Designing a nanobody against a BrnT family toxin

The target is a BrnT family toxin from Nostocales: MLESVNGFDWDKGNSAKCWNRVSKEEIEYLFQQSGVLIAPDIKHSQDEDRYLAIGISSQQKYIFVAFTLRNKQDEILIRPISARYMRDTEVQKYGQNFPKT

The starting nanobody is: QVQLVESGGGLVQAGGSLRLSCAASGSISNAFFMGWYRQAPGKERELVAAIVLDDYINYADSVKGRFTISRDNAKNTVYLQMNSLKPEDTAVYYCNFARPVRLRGIVTSEEYWGKGTPVTVSS

The site on the toxin includes strand residues Leu37 to Pro40, Leu52, Ile54 and Phe64, which form a largely nonpolar surface. Helical residues Glu90, Lys93, Tyr94 and Asn97 add polar groups, while loops contribute Ser34, Asp41, Ile42, Met86, Arg87 and Phe98, among others. The nanobody meets this site with its three CDR loops and some framework.

Every structure and effect described here comes from computer prediction, not from measurement. Residues are numbered sequentially along each chain, without an antibody numbering scheme. Each mutant carries one substitution and is compared with the template, the best design up to that point.

1. What does p.Ser109Ile do in the nanobody's CDR3? It is predicted to destabilize the complex, so the starting design remains the template. Serine only grazes the target's Leu37 and Ile38, whereas isoleucine rests against Leu37. However, the nanobody's Pro100 loses that same leucine, and its Leu53 and Tyr56 also give up packing. The new contact seems to come at the expense of existing ones.

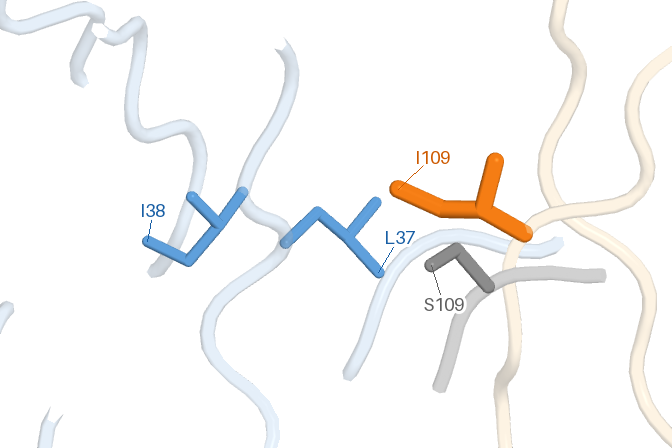
The p.Ser109Ile substitution beside target Leu37 and Ile38, with the old side chain gray, the new one orange and the target's residues blue. The close-ups each come from a single predicted structure, whose polar contacts are dashed; the text goes by what most predictions agree on, which may be fewer bonds.

2. How does p.Asp55Ser, in CDR2, fare? This mutant is predicted to bind more tightly and becomes the template. Aspartate forms a salt bridge with the target's Arg87 but also lies near the negative charge of its Glu90. The small, neutral serine gives up the bridge, and instead touches and hydrogen-bonds to Glu90. Replacing that repulsion with a hydrogen bond probably outweighs the loss.

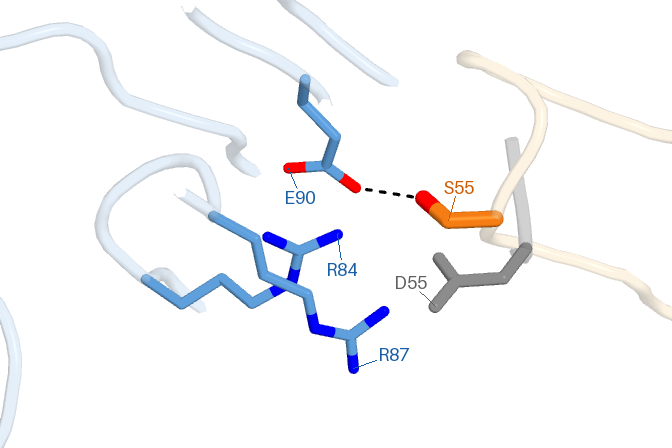
The p.Asp55Ser substitution with target Arg84, Arg87 and Glu90.

3. Does p.Leu53Ile, also in CDR2, make a difference? Predicted binding is about the same, and the template keeps leucine. Both side chains lie against the target's Ile54, Phe64, Met86, Glu90 and Tyr94. They are equal in size and differ in where they branch, so this mostly hydrophobic patch appears to accept either shape.

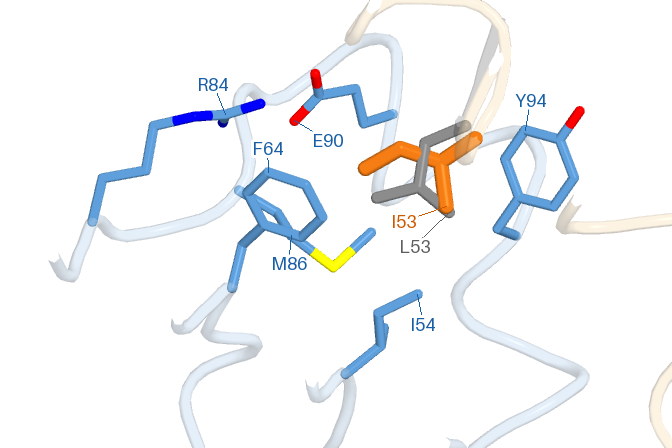
The p.Leu53Ile substitution among target Ile54, Phe64, Met86, Glu90 and Tyr94.

4. What follows when p.Phe33Tyr adds a hydroxyl group in CDR1? The mutant is predicted to bind worse and is set aside. Either ring sits against the target's Ala39 and Pro40, so the contacts do not explain the difference. One possibility is that the hydroxyl is partly shielded from water without finding a hydrogen-bond partner on the target.

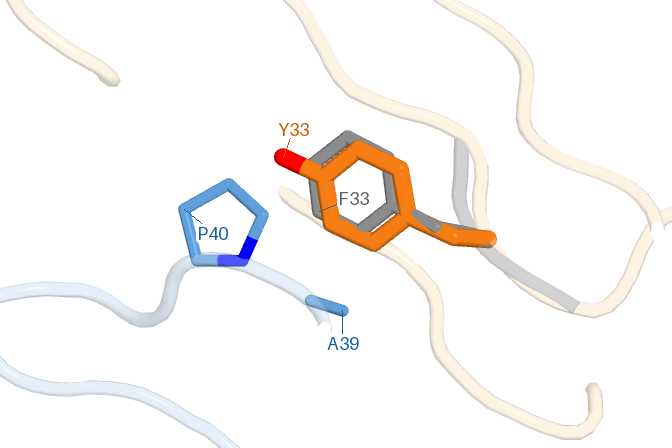
The p.Phe33Tyr substitution next to target Ala39 and Pro40.

5. What is the effect of p.Ala98Leu, near the start of CDR3? The substitution is predicted to stabilize the complex and joins Ser55 in the template. Alanine has no consistent contact with the toxin, but leucine reaches the target's Ala39. The nanobody's Asp54 also comes to rest against target Tyr94. The longer nonpolar side chain plausibly fills spare room over the strand without displacing other contacts.

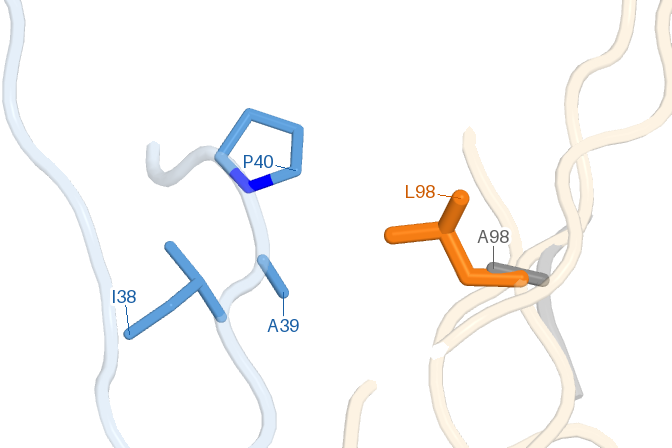
The p.Ala98Leu substitution beside target Ile38, Ala39 and Pro40.

6. How does the complex respond to p.Phe32Asn in CDR1? Predicted binding is far weaker, and phenylalanine stays. In the template, its ring spans the target's Leu37, Ile38, Ala39, Ile54 and Tyr94, linking strands and helix. The mutant cannot be placed reliably on the toxin, so its contacts are unknown. A small polar amide is probably a poor substitute for a ring on so hydrophobic a surface.

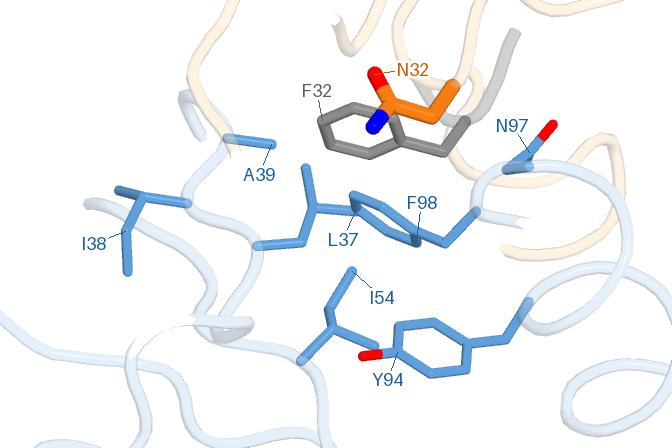
The p.Phe32Asn substitution with target Leu37, Ile38, Ala39, Ile54 and Tyr94.

7. Returning to CDR2, what does p.Ser55Trp bring? The mutant is predicted to bind more weakly, so serine is retained. Tryptophan touches the target's Phe64, Glu90 and Lys93 but lacks serine's hydrogen bond to Glu90. Although the nanobody's Asp61 gains a hydrogen bond to target His44, its Ala31 and Phe32 lose their hold on target Tyr94, and Phe32 also leaves target Ile54. The bulky ring may shift the nanobody enough to unseat CDR1.

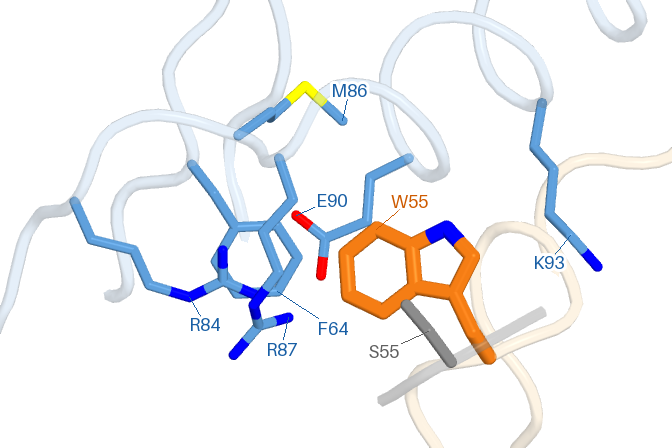
The p.Ser55Trp substitution among target Phe64, Arg87, Glu90 and Lys93.

8. Where does p.Asn58His, further along CDR2, lead? It is predicted to destabilize the complex greatly and is not kept. Asparagine hydrogen-bonds to the target's Asp41 and leans on its Ile42. Histidine still touches Ile42 but bonds to that residue's backbone instead of to Asp41. The nanobody's Tyr56 loses Asp41 too, and its Leu47 leaves target Pro40. A new hydrogen bond from nanobody Asp54 to target Tyr94 evidently cannot offset the disrupted network around Asp41.

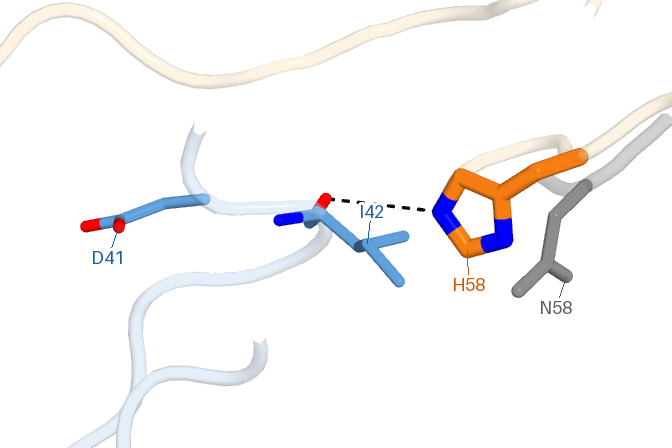
The p.Asn58His substitution beside target Asp41 and Ile42.

9. What happens when p.Leu53Ala shortens a CDR2 side chain? Binding is predicted to be worse, and the template is unchanged. Of leucine's partners on the target, alanine keeps only Phe64. The nanobody's Val52 and Phe32 find some new contacts, but its Ala31, Phe32 and Asp54 all lose their contacts with target Tyr94. Together with the isoleucine mutant, this suggests that hydrophobic volume matters more here than branching.

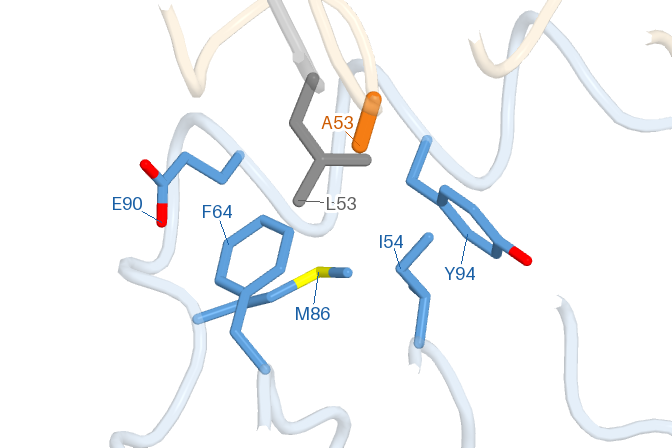
The p.Leu53Ala substitution with target Ile54, Phe64, Met86, Glu90 and Tyr94.

10. What comes of p.Ile106Thr in CDR3? The complex is predicted to be about as stable as before, so the template stands. Isoleucine lies against the target's Ser34, whereas threonine hydrogen-bonds to both the side chain and the backbone of that serine. Such bonds may gain little on a loop where water can supply similar ones.

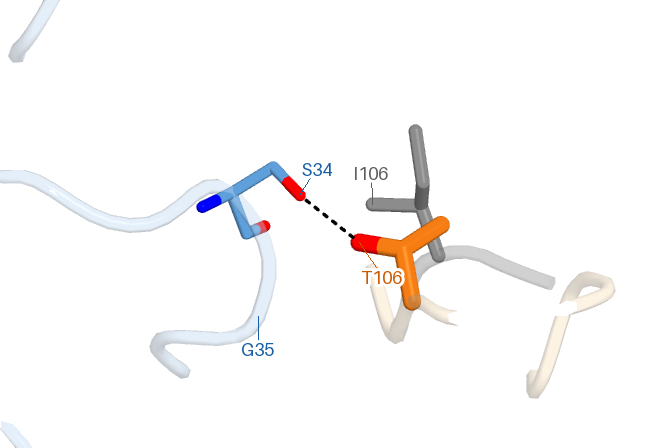
The p.Ile106Thr substitution near target Ser34 and Gly35.

11. And what of p.Ile106Asp, which puts a charge at the same position? Predicted binding is essentially unchanged, and isoleucine remains. Aspartate hydrogen-bonds to the target's Ser34, while elsewhere the nanobody's Asp54 slips off target Tyr94. With nonpolar, polar and acidic side chains all faring alike, position 106 looks like a tolerant edge of the interface.

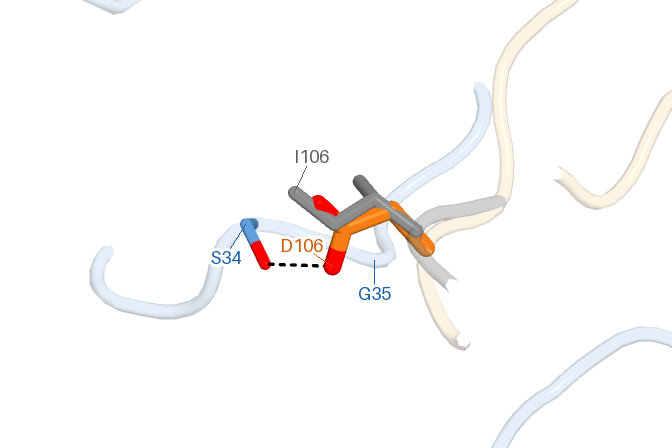
The p.Ile106Asp substitution near target Ser34 and Gly35.

12. How does a larger ring in CDR2, p.Tyr59Trp, affect matters? The mutant is predicted to bind about as well as the template and does not replace it. Tyrosine and tryptophan each just brush the target's Ile42. The extra ring surface finds no new partner, which probably explains why it makes so little difference.

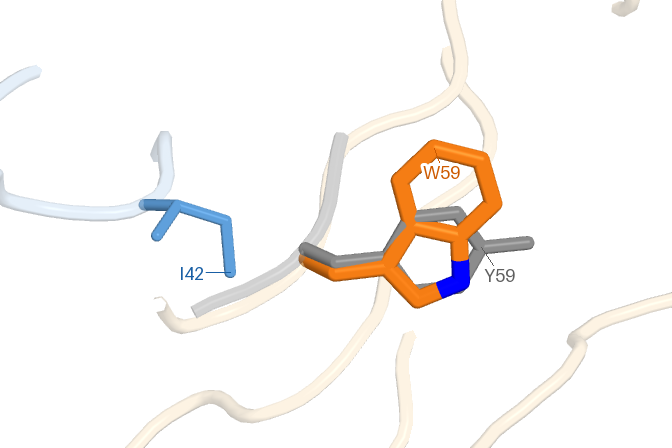
The p.Tyr59Trp substitution beside target Ile42.

13. What does p.Ser55Tyr do in CDR2? This mutant is predicted to bind much more weakly and is dropped. Tyrosine contacts the target's Phe64 and Glu90 without keeping the hydrogen bond to Glu90. The nanobody's Leu53 loses target Phe64, and its Phe32 loses target Ile54 and Tyr94. As with tryptophan, a ring here seems to disturb neighbouring packing, though the contacts do not show why the smaller ring costs more.

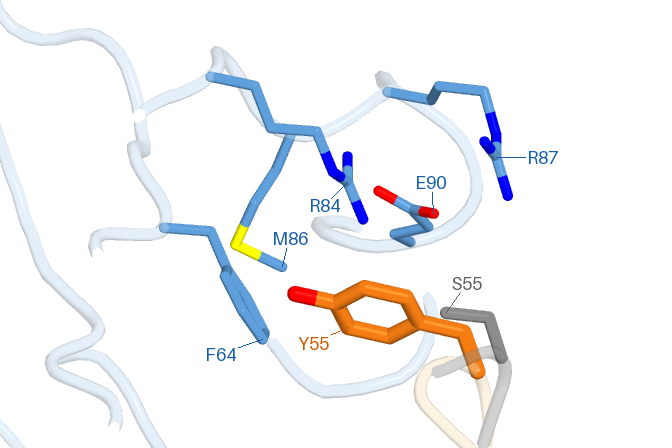
The p.Ser55Tyr substitution among target Phe64, Arg87 and Glu90.

14. How does p.Phe32Met, with its flexible nonpolar side chain, perform in CDR1? It is predicted to destabilize the complex markedly, so phenylalanine is kept. Methionine retains the target's Leu37, Ile54 and Tyr94 and adds its Phe98, but misses Ile38 and Ala39. The nanobody's Val107 and Ser55 also lose packing, although its Asp54 gains a hydrogen bond to target Tyr94. Since asparagine fares poorly too, the position probably needs a broad, rigid ring as well as hydrophobicity.

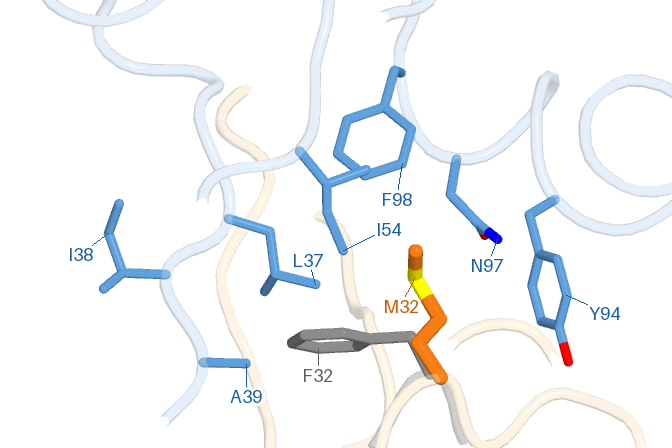
The p.Phe32Met substitution with target Leu37, Ile38, Ala39, Ile54, Tyr94 and Phe98.

15. One residue along, what is the result of p.Phe33Leu? The mutant is predicted to bind far worse and is discarded. Leucine only skims the target's Ala39 and Pro40, where phenylalanine sits firmly. Nanobody Ser55 gains a hydrogen bond to target Arg87 but loses packing against Glu90, and nanobody Asp54 bonds to target Tyr94. These shifts apparently cannot replace the reach and flat face of the ring.

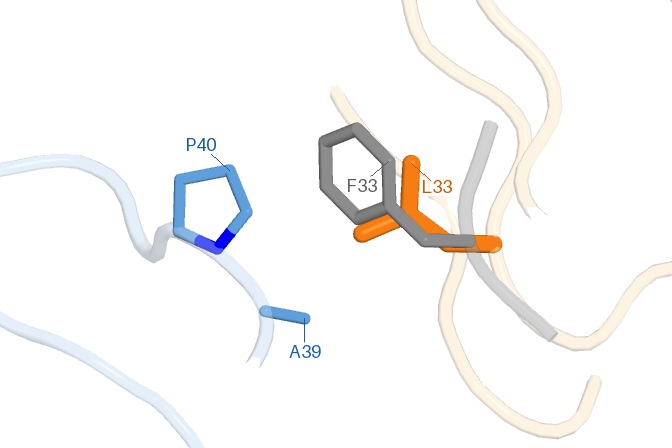
The p.Phe33Leu substitution next to target Ala39 and Pro40.

16. What about a polar amide at this position, p.Phe33Asn? A large loss of stability is predicted, and the template is retained. Asparagine touches the target's Ala39 but not its Pro40. The nanobody picks up contacts with target Lys93, Asn97 and Phe98, while its Ala31 and Phe32 lose target Tyr94 and its Leu53 loses target Ile54. The tyrosine, leucine and asparagine mutants together suggest that this spot suits an aromatic ring with no polar group.

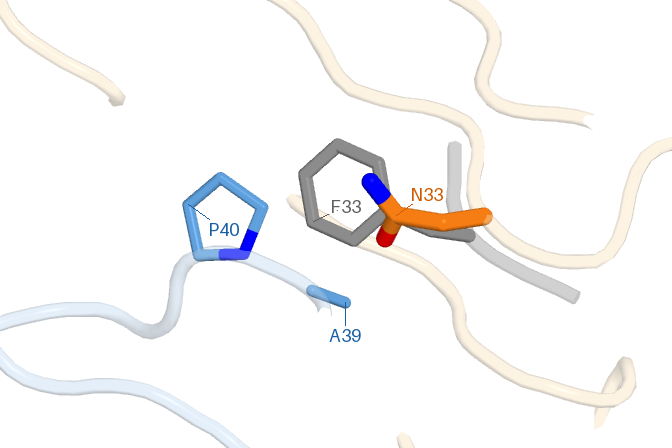
The p.Phe33Asn substitution next to target Ala39 and Pro40.

17. How does p.Asp54Phe change things in CDR2? The mutant is predicted to bind much worse, so aspartate stays. Aspartate forms a salt bridge with the target's Lys93 and touches its Tyr94, whereas phenylalanine merely lies against Lys93. The nanobody's Ala31 and Phe32 lose Tyr94 as well, and several of its residues instead meet target Phe98. The lost charge pair and the added bulk may both loosen the grip on the helix.

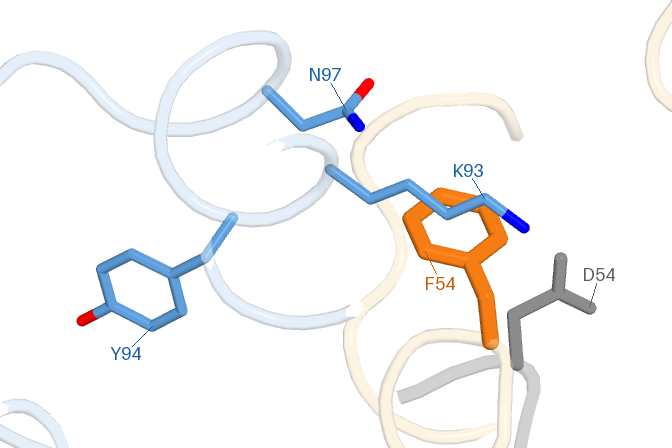
The p.Asp54Phe substitution with target Lys93, Tyr94 and Asn97.

The best design overall carries p.Asp55Ser and p.Ala98Leu. It is predicted to bind far more tightly than the starting nanobody, and its interface is modelled with confidence.

Its sequence is: QVQLVESGGGLVQAGGSLRLSCAASGSISNAFFMGWYRQAPGKERELVAAIVLDSYINYADSVKGRFTISRDNAKNTVYLQMNSLKPEDTAVYYCNFLRPVRLRGIVTSEEYWGKGTPVTVSS

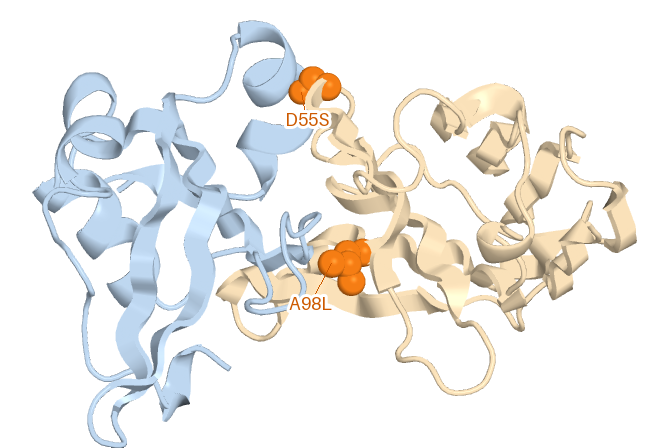
The whole final complex, with the target pale blue, the nanobody pale orange and the side chains that differ from the start as orange spheres.

For this toxin, the predictions favor a binder that covers the nonpolar strands closely. In the nanobody, that means phenylalanine at 32 across target Leu37 to Ala39, Ile54 and Tyr94, phenylalanine at 33 over target Ala39 and Pro40, leucine or isoleucine at 53, and leucine at 98.

Around that core, they favor compact polar side chains matched to the target: aspartate at 54 for Lys93, a neutral serine at 55 for Glu90, and asparagine at 58, which shares Asp41 with the nanobody's Tyr56. Positions 59 and 106 tolerate the substitutions tried but gain nothing evident from them.

The predictions argue against replacing either phenylalanine, shrinking position 53, putting an acid beside target Glu90, or placing rings at 54, 55 or 58. They also disfavor added bulk, such as isoleucine at 109, that makes a new contact while displacing established ones.